Biochemist: The target is a flavin reductase family protein from Acetobacter tropicalis.

Target sequence: MTTLTSDAFRHAMSHFATGVAVVTARGEDGEQGATISALSSVSLDPLMLLICLNRKSSTCRAIEQSGRFGVSILRQSQGAVALHFAGPAKDKQFDDYCVRQEDGLFFVCDALVQIGVEVV

Starting nanobody, numbered sequentially: QVQLVESGGGLVQAGGSLKVSCAASGRTSEVIAYAWFRQAPGKEREFVSGILRQGLAYYADSVKGRFTISRDNTKNTVSLQMDSLKPEDTAVYYCAAGLDSEIHFDDEDNYDYWGQGTQVTVSS

Structural biologist: All structures and binding effects here are computed predictions, not measurements.

Biochemist: What do I32A in CDR1 and L56G in CDR2 do?

Structural biologist: They lower predicted affinity, so the starting design remains the baseline. The binder's Leu56 rests against target helix residues Gly79 and Leu83, whereas glycine only grazes Leu83. Position 32 brushes target Ser37 either way. Lost hydrophobic packing is a plausible cause, though contacts also shift elsewhere.

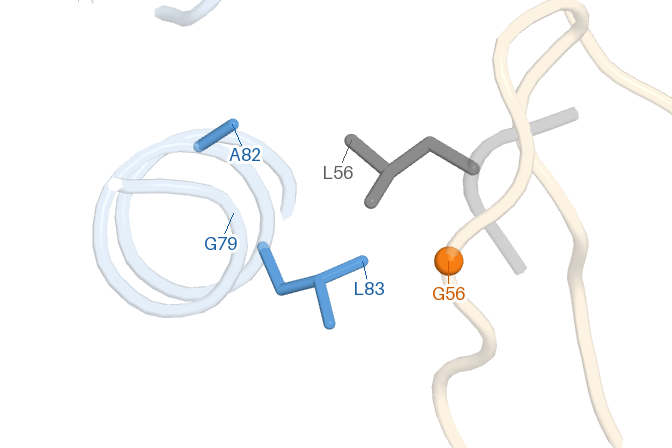
L56G beside target Gly79, Ala82 and Leu83, with the old side chain gray, the new residue orange and target residues blue. These views use one predicted model apiece and draw its polar contacts as dashes; the text goes by what most predictions agree on, which may be fewer bonds.

Biochemist: How about E102D and F105Q in CDR3?

Structural biologist: Predicted affinity is far lower. In the baseline, binder Glu102 lies against target Ala34 and Leu53 and hydrogen-bonds to Ser57 and the Asn54 backbone. Binder Phe105 meets target Ala86 through packing and a backbone hydrogen bond. Aspartate has less reach and glutamine lacks the ring, but the variant cannot be placed reliably, so its contacts are unknown.

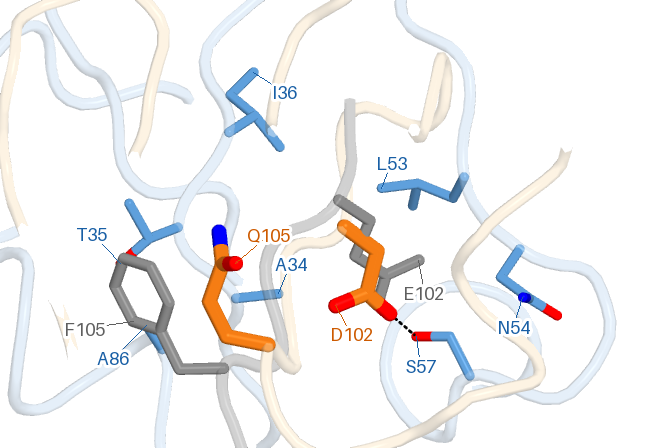
E102D and F105Q with target Ala34, Leu53, Asn54, Ser57 and Ala86.

Biochemist: And Y58P in CDR2 with F105G?

Structural biologist: That pair gives much lower predicted affinity, with no dependable binding geometry. It removes the rings that sit against target Leu83 and Ala86. Proline also restricts the backbone while glycine loosens it, so the binder's local shape may suffer too.

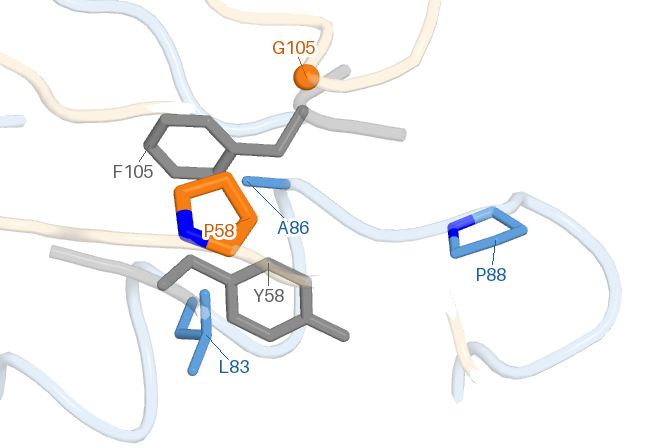
Y58P and F105G near target Leu83, Ala86 and Pro88.

Biochemist: What happens with R53K and S101Q?

Structural biologist: Predicted affinity is essentially unchanged, and the baseline stays. Neither residue at binder position 53 holds a steady contact here. In CDR3, Gln101 keeps serine's backbone pairing with target Ser37 and its packing against Ala38, trading a hydrogen bond to the Cys52 backbone for another to Ser37. Reliance on backbone bonds may explain the tolerance.

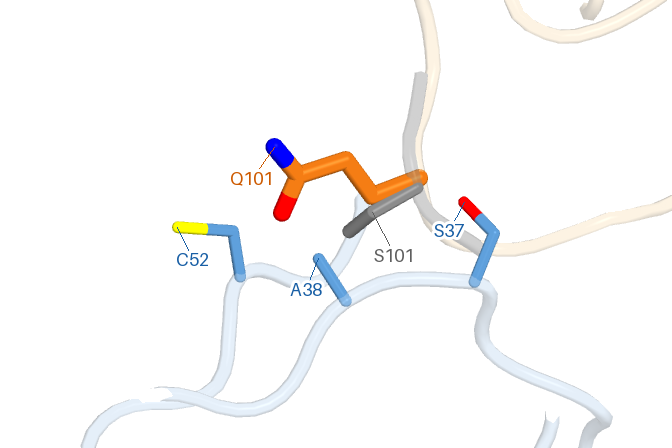
S101Q beside target Ser37, Ala38 and Cys52.

Biochemist: What about L56K with E102D?

Structural biologist: The variant has far lower predicted affinity and no trustworthy pose. Lysine puts a charge where leucine met the target's nonpolar Leu83, and aspartate shortens the side chain that reached target Ser57. Either could be responsible.

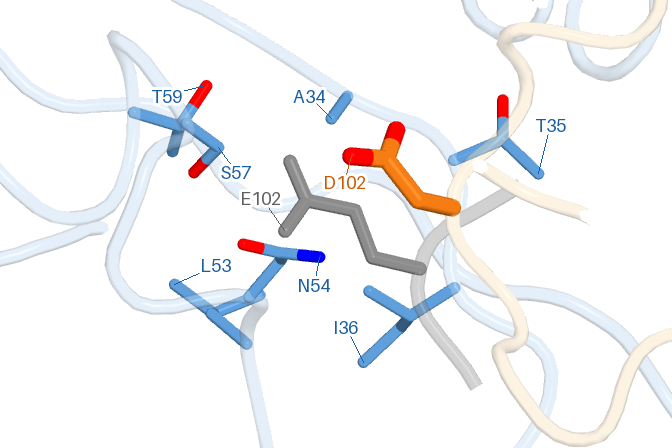
E102D, laid onto the earlier design's pose, near target Ala34, Leu53, Asn54 and Ser57.

Biochemist: Suppose the mutations are E102F and H104V?

Structural biologist: Again predicted affinity is much lower, and the complex is too uncertain to read. Phenylalanine's side chain cannot make glutamate's hydrogen bonds to target Asn54 and Ser57. Binder His104 only skims target Ala34 and Ala86, although it could matter for the shape of CDR3.

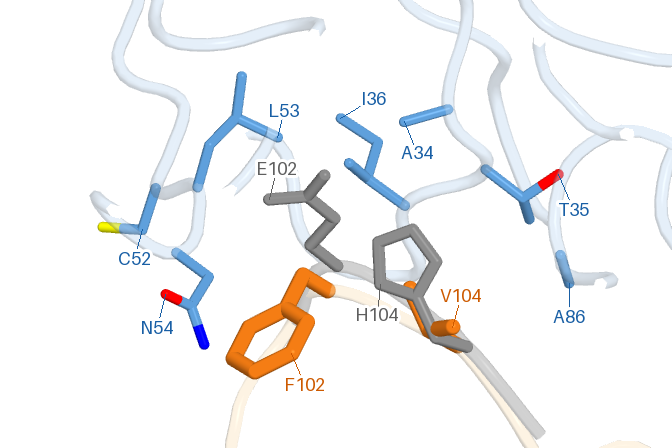
E102F and H104V with target Ala34, Leu53, Asn54 and Ala86.

Biochemist: How do I32P and S101T fare?

Structural biologist: Predicted affinity is higher, and this becomes the baseline. Binder Thr101 retains serine's contacts with target Ser37, Ala38 and Cys52, and its backbone adds a hydrogen bond to Ser37. Pro32, like isoleucine, hardly reaches the target. Elsewhere, binder Asp100 gains a hydrogen bond to target Asn54, while binder Gln54 loses its bond to Ser37 and Ile103 its packing against Thr35. Threonine keeps the hydroxyl and may steady CDR3, but proline could equally help by stiffening CDR1.

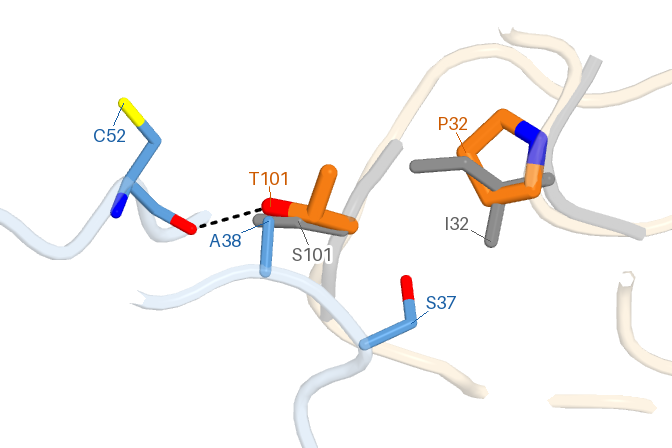
S101T and I32P near target Ser37, Ala38 and Cys52.

Biochemist: What of D100N, T101S, E102G and F105T together?

Structural biologist: They make predicted affinity far lower, leaving no credible pose. Glycine deletes the side chain that engaged target Ala34, Leu53, Asn54 and Ser57, and threonine replaces the ring beside Ala86. Those look more disruptive than the conservative mutations at 100 and 101, but the effects cannot be separated.

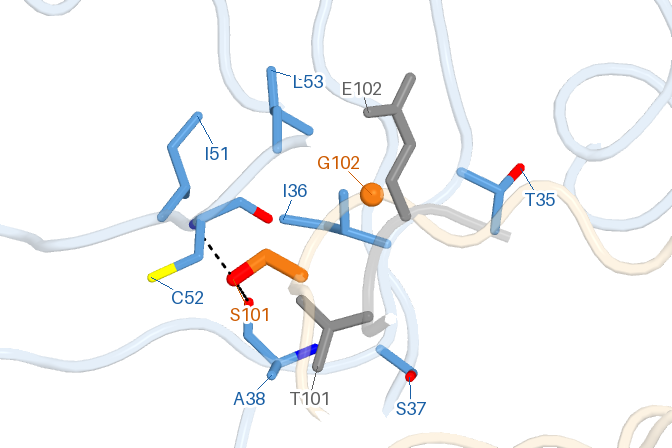
T101S and E102G with target Thr35, Ser37, Ala38, Cys52 and Leu53.

Biochemist: And H104I with D106L, both in CDR3?

Structural biologist: Much lower predicted affinity results. In the baseline, binder Asp106 leans on target Pro88, and His104 makes only glancing contacts. Leucine would seem a reasonable partner for proline, and with no reliable model of this complex, the contacts don't explain the drop.

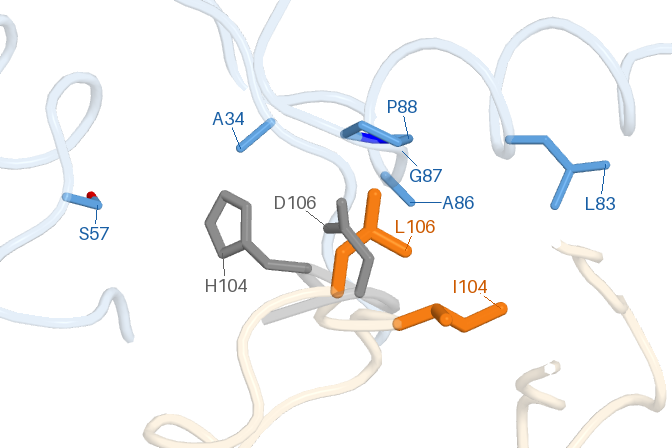
D106L and H104I, laid onto the earlier design's pose, near target Ala34, Ser57, Ala86 and Pro88.

Biochemist: What comes of A57L, Y58L, T101G and D106Q?

Structural biologist: Predicted affinity ends up far lower. The baseline's Tyr58 spans target Leu83, Gly87 and Pro88, whereas leucine just grazes Leu83. Binder Gly101 keeps the backbone pairing with target Ser37 but loses Ala38 and Cys52, and Gln106 lets go of Pro88. Binder position 57 stays marginal. Several losses probably add up.

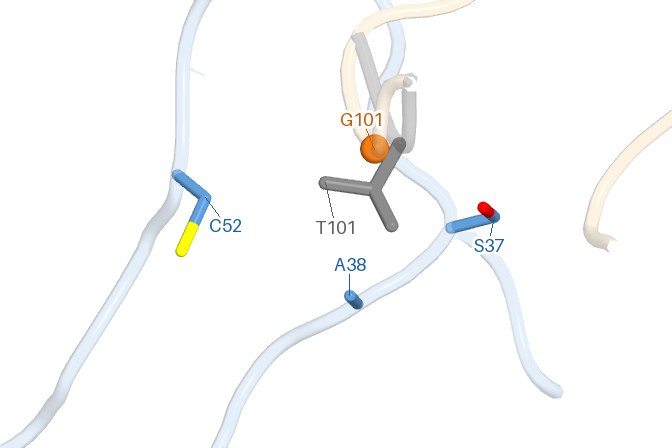
T101G beside target Ser37, Ala38 and Cys52.

Biochemist: How does Y58R with F105A compare?

Structural biologist: Its predicted affinity is much lower. Binder Arg58 keeps target Gly87 but gives up Leu83 and Pro88. Ala105 still makes the backbone hydrogen bond to target Ala86, yet no longer packs against it. This suggests that backbone bonding alone is insufficient on this nonpolar patch.

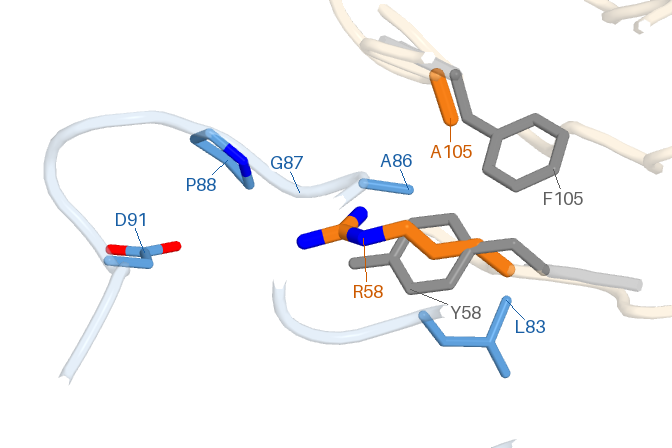
Y58R and F105A with target Leu83, Ala86, Gly87 and Pro88.

Biochemist: What about G55D and A57L in CDR2?

Structural biologist: They give higher predicted affinity, and both enter the baseline. Direct contacts don't explain it: binder position 55 has no stable partner, and 57 only brushes target Leu83, before and after. Binder Arg53 gains a hydrogen bond to the target's Thr18 backbone while Gln54 loses one to Gly19, so CDR2 may settle differently.

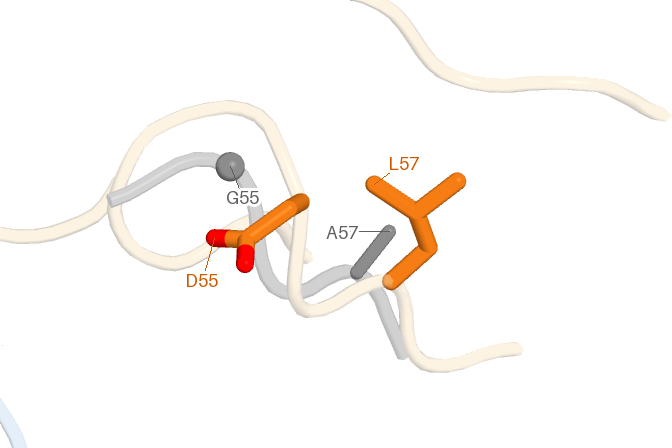
A57L and G55D, with no target residue close enough to be drawn.

Biochemist: And R53D with E102D?

Structural biologist: Predicted affinity is far lower. Binder Asp53 loses the bond to target Thr18. Asp102 still contacts target Leu53 and Asn54 but misses Ala34 and Ser57, consistent with glutamate's extra length mattering beyond its charge. Binder Ile103 also loses its packing against target Ser37.

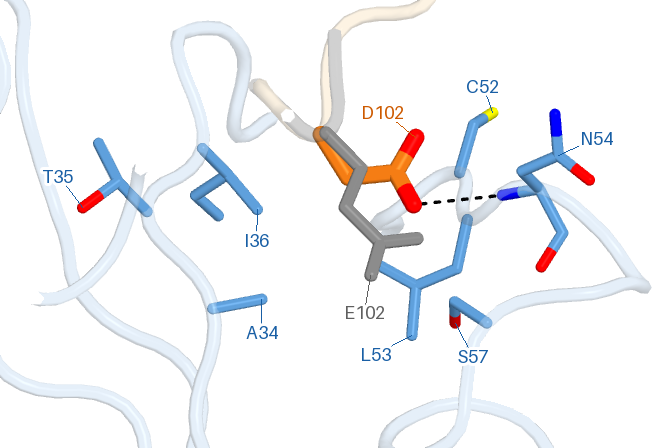
E102D among target Ala34, Leu53, Asn54 and Ser57.

Biochemist: What do R53P, D100N, F105Y and D106N do?

Structural biologist: They leave predicted affinity much lower, which the contacts explain poorly. Binder Pro53 loses the bond to target Thr18, but neighbouring Gln54 picks one up. Asn100, Tyr105 and Asn106 keep their respective target partners, Asn54, Ala86 and Pro88, and the tyrosine adds Gly87. Proline might strain CDR2, or the tyrosine hydroxyl might be costly to bury.

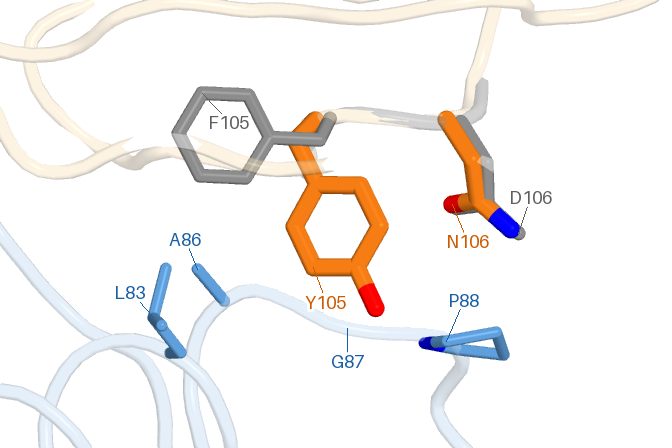
F105Y and D106N near target Leu83, Ala86, Gly87 and Pro88.

Biochemist: How about E30D, A33V, L57A and D106M?

Structural biologist: Predicted affinity is higher, making this the baseline. Binder positions 30 and 33 in CDR1 have no lasting target contact before or after, and 57, back to alanine, still skims target Leu83. Met106 packs against target Pro88 as aspartate did, and its nonpolar chain may suit that ring better. Binder Ile103 and Phe105 gain packing against target Thr35 and Leu83 respectively, while Asp100 loses its bond to target Asn54. No single mutation can take the credit.

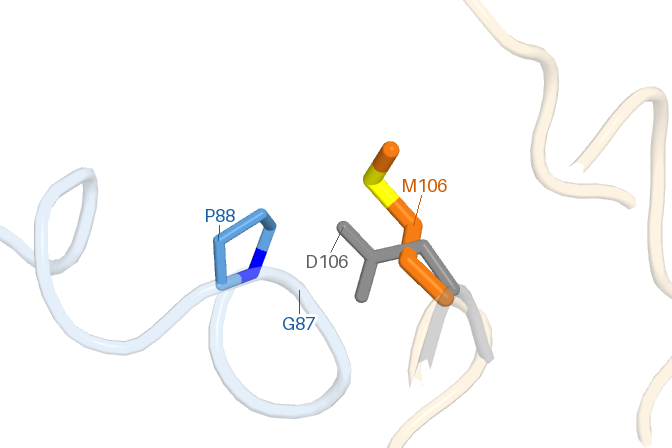
D106M beside target Gly87 and Pro88.

Biochemist: Which design is best overall?

Structural biologist: That last variant, with far higher predicted affinity than the start. It carries E30D, I32P, A33V, G55D, S101T and D106M.

Final sequence: QVQLVESGGGLVQAGGSLKVSCAASGRTSDVPVYAWFRQAPGKEREFVSGILRQDLAYYADSVKGRFTISRDNTKNTVSLQMDSLKPEDTAVYYCAAGLDTEIHFMDEDNYDYWGQGTQVTVSS

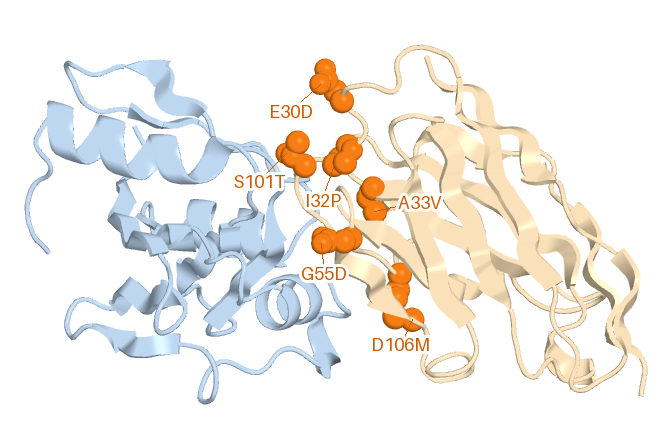
The whole final complex, with the target pale blue, the binder pale orange and side chains that differ from the start as orange spheres.

Biochemist: So what does this target want from a binder?

Structural biologist: The predictions favor a CDR3 that pairs backbone to backbone with the target: binder Thr101 with Ser37, Ile103 with Thr35, and Phe105 with Ala86. At 101, a small hydroxyl side chain also reaches target Cys52, although glutamine appears tolerated. At 102 they favor glutamate, long enough to lie against target Ala34 and Leu53 while bonding to Asn54 and Ser57.

They also favor nonpolar and aromatic cover for the target helix and the loop after it. Binder Leu56, Tyr58 and Phe105 gather around target Leu83, Ile103 and Phe105 meet Ala86, and Met106 meets Pro88. In the final model, binder Leu52 and Leu56 also cover target Val20, and Arg53 bonds to the Ser37 backbone.

The predictions argue against shortening or replacing the binder's Glu102, exchanging the rings at 58 and 105, putting glycine or lysine at 56, or swapping His104 for a branched hydrophobic residue. These mutations always come with others, so each warning is an inference from combinations.